A tryptophan one residue from the C-terminus is the most distinctive feature of this site on monothiol glutaredoxin-S7 from Arabidopsis thaliana.

The target: MEKLQKMTSEKSLVIFSKNSCCMSHTIKTLFLDLGVNPTIYELDEINRGKEIEQALAQLGCSPTVPVVFIGGQLVGGANQVMSLHLNRSLIPMLKRVGALWL

The starting antibody Fv: VH: EVQLVQSGAEVKKPGESLKISCKGSGYTFTSYWIGWVRQMPGKGLEWMGIIYPGNSRTYYSPSFQGQVTISADKSITTAYLQWSSLKASDTAMYYCARGGRGPLFEYWGQGTLVTVSS VL: DIVMTQTPLSSPVTLGQPASISCRSSQSVTEGEEFIFLSWLQQRPGQPPRLLIYDGSTRYSGVPDRFSGSGAGTDFTLKISRVEAEDVGVYYCMQTNEFPITFGGGTKVEIK

Structure prediction before any mutation:
Amino acid sequence: MEKLQKMTSEKSLVIFSKNSCCMSHTIKTLFLDLGVNPTIYELDEINRGKEIEQALAQLGCSPTVPVVFIGGQLVGGANQVMSLHLNRSLIPMLKRVGALWL
Amino acid sequence: EVQLVQSGAEVKKPGESLKISCKGSGYTFTSYWIGWVRQMPGKGLEWMGIIYPGNSRTYYSPSFQGQVTISADKSITTAYLQWSSLKASDTAMYYCARGGRGPLFEYWGQGTLVTVSS
Amino acid sequence: DIVMTQTPLSSPVTLGQPASISCRSSQSVTEGEEFIFLSWLQQRPGQPPRLLIYDGSTRYSGVPDRFSGSGAGTDFTLKISRVEAEDVGVYYCMQTNEFPITFGGGTKVEIK
């Protein structure tokens, strides 16, 4: 939990992902197409990836990837991100935390 | 505690170069934008531009594009504003301000007074 | 560029009386009802600006509750419910909806 909080609180936009996950690629592509540069943690590539995945599950994230944090706040997984995008809240949220112009 | 400490006042002649600094401390320097704001004597605020030190992404106000250079050195947590050739009309107070993961420009430096006269 | 127009240019106020400052933008700085990219800054004499209000109406940490912001779209208001001596200075609205970031021309609040 402390490691997860530190990882998410120091960056404007954080995506927890796996290279093996199709939905993770979809969400990464969405943010890149919006012109942002997210901090991406590939949990299948890093030390303690399983530990972080368990922490995400403890926050209620299922599936545990993709999971997005904006401005240190949990947004959720692919469904939550797409809902924000469809109701035109995603771009303003990224502007508010200074991530959009990166 | 977050601090932005700017370099000291400058007295210059037209045509001289100048580089002023804004040192950030108490936060992760590469995770926040640093903007530069000009205030001419007795006048309002003018946004000059902004830099993200984490990747050096930089945007300029059209009024200042080509007139100044904004840069950062993340190894010493310092942002810079520089002129290659000062004009008398560059006489002003210059502020740096931090934002990005909360309200934009929530922290301000103390200002650097630049006086350009012959 | 989004032009920010403030009125009045000067607001002399008796201590303890209210002050009201208007800011009008040439384009909307609001995305729906929730996202307002309008801030208010205070600059006391001889000091750098400081953030008072962001997101249209949210007071920044340490800002007294006598300061309030309201408005949406293109029309915004900063109110000081009871002006104190320390409130003397120049107030600026600032839009952050798009680059270039632009400021209003400023409103000088002074005690008469």
């Amino acid at each position: 939990m402390e490691k997860l909080q530190k990882m998410t609180s120091e960056k404007s936009l954080v995506i927890f992902s796996k290279n093996s996950c199709c939905m993770s690629h979809t969400i990464k592509t969405l943010f890149l197409d919006l012109g942002v540069n997210p901090t991406i943690y590939e949990l299948d590539e890093i030390n303690r990836g399983k530990e972080i995945e368990q922490a995400l599950a403890q926050l209620g994230c299922s599936p545990t990837v993709p999971v997005v944090f904006i401005g240190g706040q949990l947004v959720g997984g692919a469904n939550q991100v797409m809902s924000l995008h469809l109701n035109r809240s995603l771009i303003p949220m990224l502007k508010r935390v200074g991530a959009l112009w990166l | 505690e977050v601090q932005l400490v700017q370099s000291g006042a400058e007295v210059k002649k037209p045509g001289e170069s100048l580089k002023i600094s804004c040192k950030g401390s108490g936060y992760t320097f590469t995770s926040y934008w640093i903007g530069w704001v000009r205030q001419m004597p007795g006048k309002g605020l003018e946004w000059m531009g902004i830099i993200y030190p984490g990747n050096s992404r930089t945007y300029y106000s059209p009024s200042f594009q080509g007139q100044v250079t904004i840069s950062a050195d993340k190894s010493i947590t310092t942002a810079y504003l520089q002129w290659s050739s000062l004009k008398a009309s560059d006489t002003a107070m210059y502020y740096c301000a931090r934002g990005g993961r909360g309200p934009l420009f929530e922290y301000w430096g103390q200002g650097t007074l630049v006086t350009v006269s012959s | 560029d989004i032009v920010m127009t403030q009125t009045p240019l000067s607001s002399p106020v008796t201590l303890g009386q209210p002050a009201s400052i208007s800011c009008r933008s040439s384009q909307s700085v609001t995305e729906g009802e929730e996202f307002i990219f309008l801030s208010w800054l205070q600059q006391r004499p001889g000091q750098p600006p400081r953030l008072l209000i962001y997101d249209g109406s949210t007071r920044y940490s340490g800002v007294p509750d006598r300061f309030s912001g309201s408005g949406a779209g293109t029309d915004f208001t900063l109110k000081i419910s009871r002006v104190e001596a320390e409130d003397v200075g120049v107030y600026y609205c600032m839009q952050t909806n798009e680059f270039p970031i632009t400021f209003g021309g400023g409103t000088k609040v002074e005690i008469k």

All structures and binding effects here are predictions, not experimental findings. Numbering is sequential along each chain; binder residues are marked VH or VL, and unmarked ones are the target's. Each trial is built on and compared with the template, the best design so far. The first template is the starting Fv, which cannot be placed reliably on the target.

We begin with VH W33Y in CDR-H1, where the tryptophan has no assignable contacts. Scoring it predicts poorer binding. The placement stays uncertain, so contacts offer no explanation.

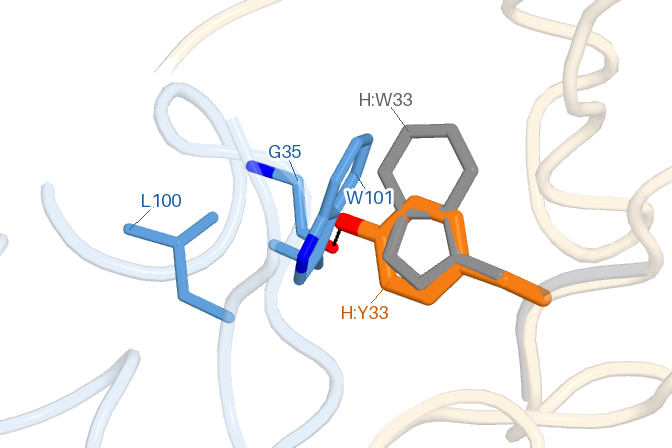
VH W33Y near target G35, L100 and W101, the old binder overlaid on the new pose, with the old side chain gray, the new orange and target residues blue. The close-ups each come from a single predicted structure, whose polar contacts are dashed; the text follows the consensus of the predictions, so the two can differ.

VH G102N replaces a CDR-H3 glycine whose partners are likewise unknown. The predicted consequence for complex formation is a loss. No dependable pose emerges, but the loop may need glycine's small size or backbone freedom.

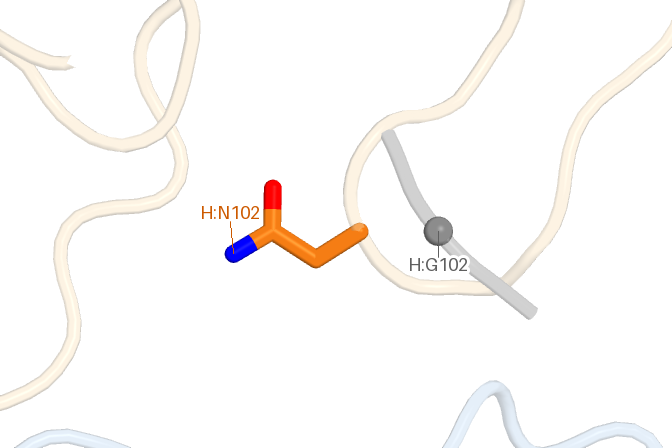
VH G102N, the old binder overlaid on the new pose, with no target residue close enough to draw.

VH R101Y changes the adjacent arginine, also without defined contacts. It would seem to leave predicted affinity higher, and it enters the template. The Fv now settles, its tyrosine lying against S9 through S12, G71 and G72 and hydrogen-bonding to the E10 backbone. An uncharged side chain probably packs better here than arginine.

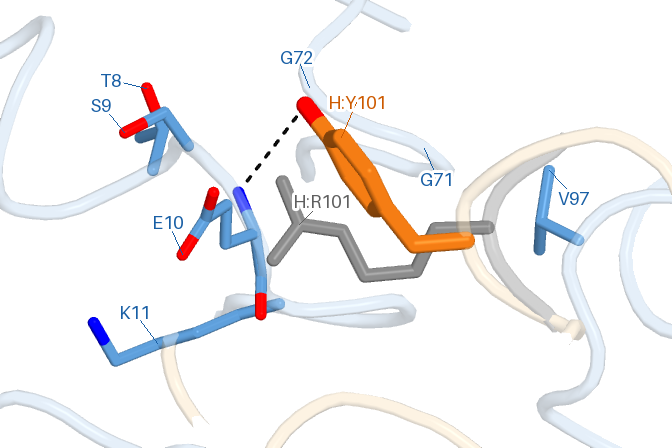
VH R101Y among target T8 through K11, G71, G72 and V97.

VH L104S shortens a CDR-H3 leucine that rests on W101. Modelled binding surpasses the template's, and the edit is kept. Serine only grazes W101, but the pose shifts: VH I50 meets W101, VH Y52 meets N37 and VH Y101 meets V97, while VH T28 and VH S31 release E10. The gain likely comes from this reseating.

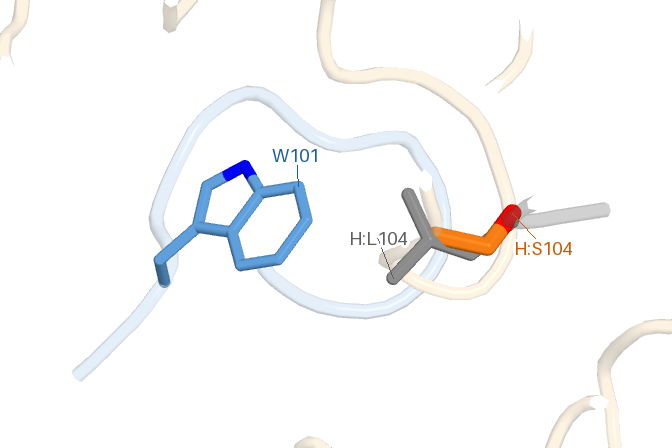
VH L104S beside target W101.

VH I50T+Y52G trims the CDR-H2 residues touching W101 and N37, respectively. The modelled interface is plausibly far less stable. The Fv loses its defined placement, perhaps for want of packing surface, though the two edits' effects cannot be separated.

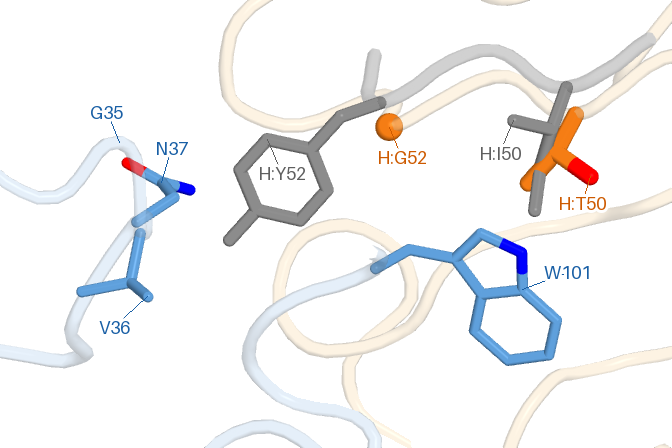
VH I50T+Y52G with target G35, V36, N37 and W101.

VH Y101P replaces the tyrosine, which now touches G71 and V97 and hydrogen-bonds to the G71 backbone. Scored against the target, the variant shows about the same predicted affinity, and the template stands. Proline merely brushes R96 and V97, so the hydrogen bond looks dispensable; a stiffer loop may offset the lost contact.

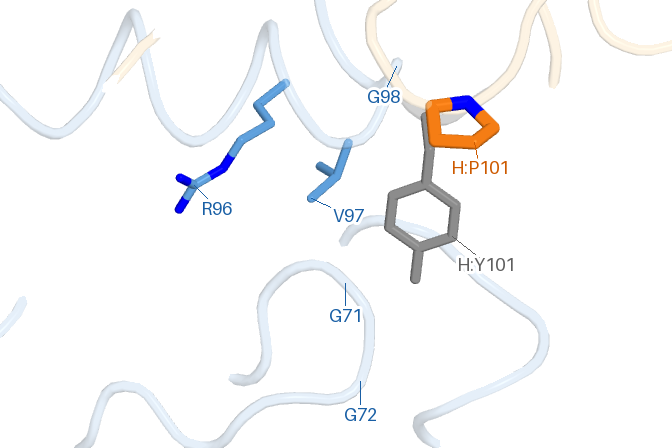
VH Y101P with target G71, G72 and R96 through G98.

VH Y52Q exchanges the ring lying on N37 for an amide. Scoring predicts better binding, and the edit is carried forward. Glutamine touches N37 only lightly, but the VH T30 backbone now hydrogen-bonds to N37, VH N55 bonds to the G35 backbone, and VH R57 rests on G35. A slimmer side chain may let its neighbours approach this target loop.

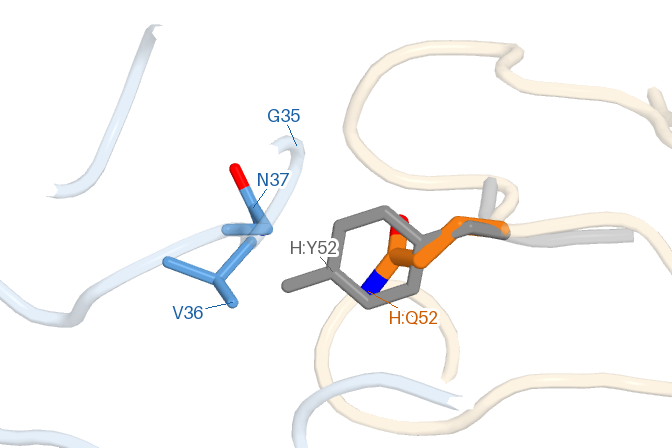
VH Y52Q beside target G35, V36 and N37.

VH W33M+R57H alters both that arginine and the tryptophan that covers L100 and W101 and hydrogen-bonds to the A99 backbone. The computed consequence is a large loss of binding. Methionine keeps only W101, histidine finds no lasting partner, and VH N55 loses its bond, although VL F37 gains R96. Losing the indole is a plausible cost, but either edit could be responsible.

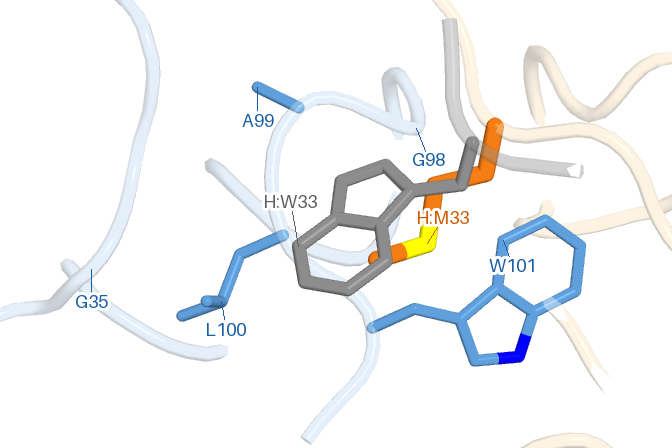
VH W33M with target G35 and G98 through W101.

VH G102E puts a carboxylate where glycine makes a backbone-to-backbone hydrogen bond with R96. It would seem to leave predicted affinity far lower. No reliable pose remains. With asparagine also unfavourable, I suspect this close approach of backbones leaves little room for a side chain.

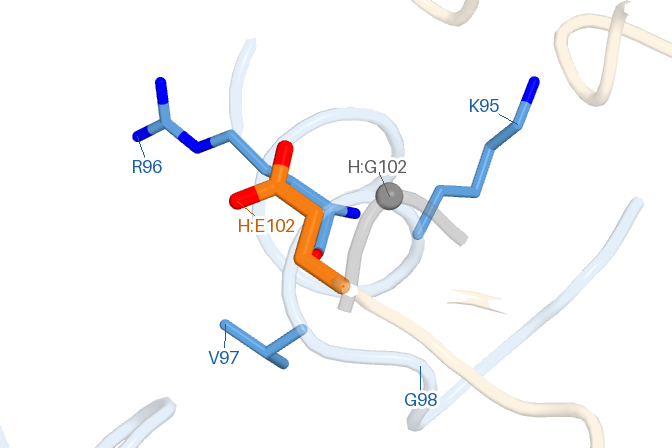
VH G102E overlaid on the earlier pose, with target K95 through G98.

VL G32L+D55W changes a CDR-L1 glycine with no persistent contact and a CDR-L2 aspartate lying against R96. Predicted binding surpasses the template's, and both edits stay. Leucine skims N87, R88 and S89, tryptophan lies on R96 and hydrogen-bonds to its backbone, and VL F37 also reaches R96. Aromatic faces suit arginine's flat guanidinium, which may explain the gain, but neither edit is tested alone.

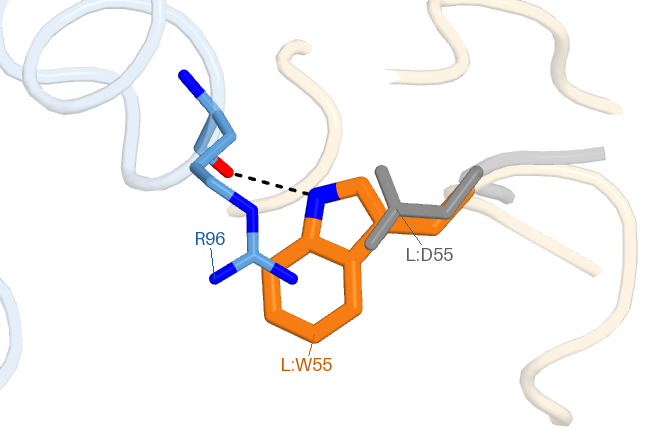
VL D55W beside target R96.

VH R57S+P103L replaces the arginine on G35 and a CDR-H3 proline nestled against K95 and W101. The modelled interface is plausibly much less stable. The Fv can no longer be placed with confidence. Leucine may disturb the loop's shape, though removing the arginine could also contribute.

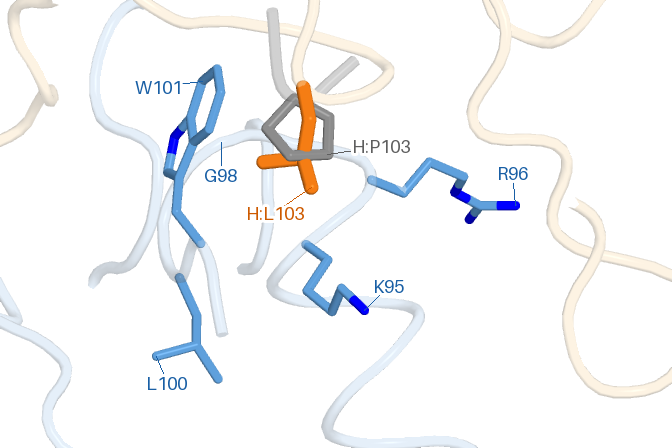
VH P103L with target K95, R96, G98, L100 and W101.

VH Y101G removes the side chain that touches V97 and bonds to the G71 backbone. Scored against the target, this variant shows a large loss in predicted affinity. Glycine scarcely reaches V97 and G98. The VH G102 backbone bond slips from R96 to V97, VH W33 loses its bond to A99, and VH Y59 leaves L102; new contacts from VH S104 to W101 and VL N97 to K95 do not compensate. Since proline is tolerated, three consecutive glycines probably make the loop too flexible.

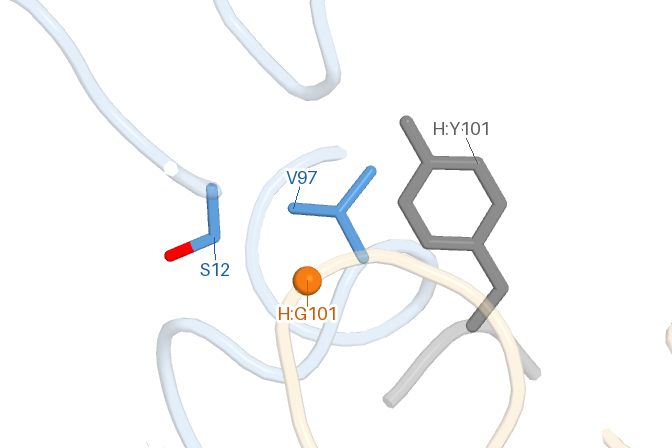
VH Y101G, the old binder overlaid on the new pose, with target S12 and V97.

VL T96L enlarges a CDR-L3 threonine that abuts W101. Scoring predicts much poorer binding. The pose becomes uncertain, perhaps because leucine takes up space the target's indole needs.

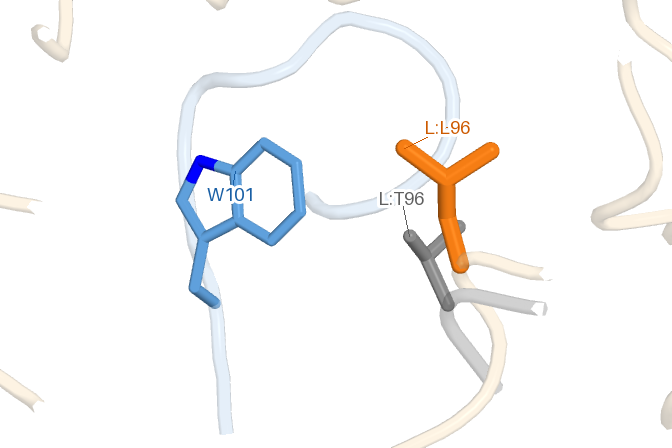
VL T96L beside target W101.

VL F37M replaces a CDR-L1 ring spanning P92, K95 and R96 on the target helix. The expected consequence for complex formation is a large loss. Methionine holds only K95, although VL E31 picks up P92. A flexible chain apparently cannot cover the helix as a flat ring does.

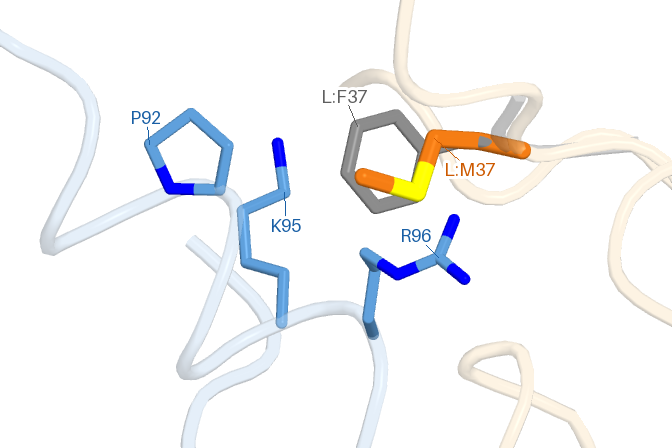
VL F37M against target P92, K95 and R96.

VH F105Y adds a hydroxyl to a CDR-H3 phenylalanine in contact with W101. It would seem to leave computed affinity much lower. Tyrosine keeps no stable target contact, suggesting that this snug, nonpolar spot cannot accommodate the hydroxyl.

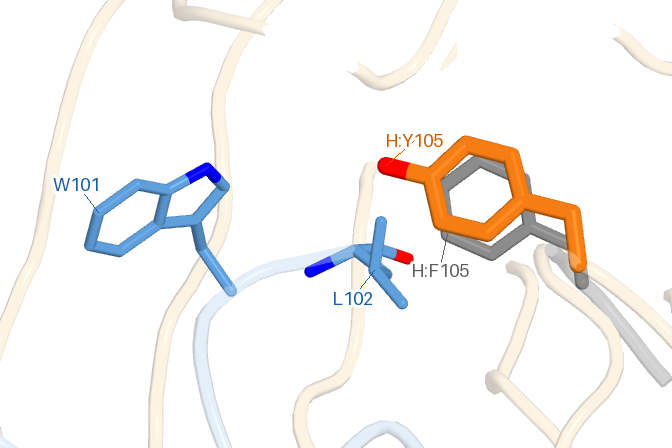
VH F105Y with target W101 and L102.

VH Y101L substitutes an aliphatic side chain for the tyrosine bridging G71 and V97. Predicted binding resembles that of the template, which keeps its tyrosine. Leucine retains V97 without the G71 bond, and VH G100 gains a backbone-to-backbone bond with G98. Some nonpolar bulk seems to matter more here than aromaticity.

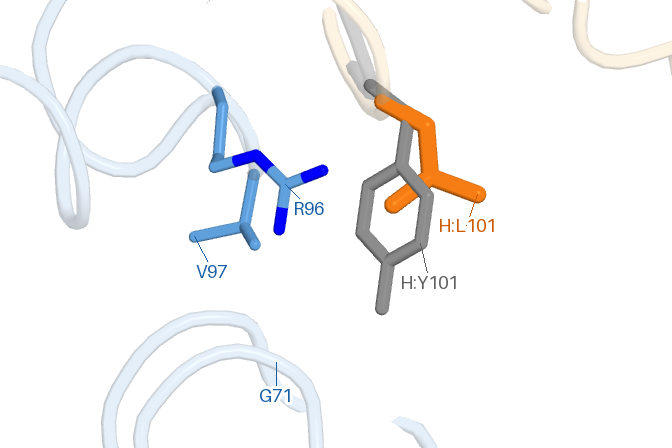
VH Y101L with target G71, R96 and V97.

VH P103Q + VL F37Y adds polarity where proline meets K95 and W101 and phenylalanine meets P92, K95 and R96. The modelled interface is plausibly far less stable. No trustworthy pose is found. Burying polar groups or relaxing the loop could be the cause, and the trial cannot assign it to either edit.

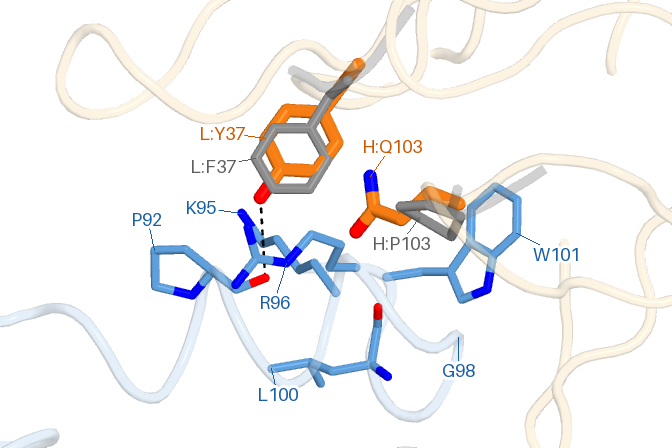
VH P103Q + VL F37Y with target P92, K95, R96, G98, L100 and W101.

The best design of the series carries VH Y52Q+R101Y+L104S and VL G32L+D55W. It is predicted to bind far better than the start, through a confidently modelled interface.

Its sequence: VH: EVQLVQSGAEVKKPGESLKISCKGSGYTFTSYWIGWVRQMPGKGLEWMGIIQPGNSRTYYSPSFQGQVTISADKSITTAYLQWSSLKASDTAMYYCARGGYGPSFEYWGQGTLVTVSS VL: DIVMTQTPLSSPVTLGQPASISCRSSQSVTELEEFIFLSWLQQRPGQPPRLLIYWGSTRYSGVPDRFSGSGAGTDFTLKISRVEAEDVGVYYCMQTNEFPITFGGGTKVEIK

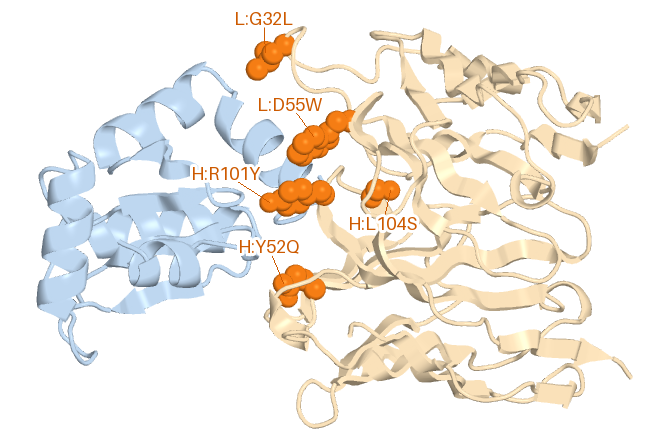
The whole final complex, target pale blue and binder pale orange, with side chains that differ from the start as orange spheres.

The predictions favor, above all, a close-fitting, largely nonpolar pocket for W101, built from VH W33, VH I50, VH P103 and VH F105 with VL T96, VL F99 and VL I101. Along the helix from P92 to R96 they favor aromatic rings, supplied by VL F35, VL F37 and VL W55. CDR-H3 does best with glycine at VH 102, serine over leucine at VH 104, and an uncharged residue of some substance at VH 101, where tyrosine, leucine and proline fare alike. Beside G35 and N37, glutamine is preferred to tyrosine at VH 52.

They argue against added bulk or a ring hydroxyl around W101, as at VL 96 and VH 105, against losing the ring at VL 37, and against glycine or arginine at VH 101. VH I50, VH R57 and VH P103 are also prudently left alone, though the evidence for each comes only from paired edits.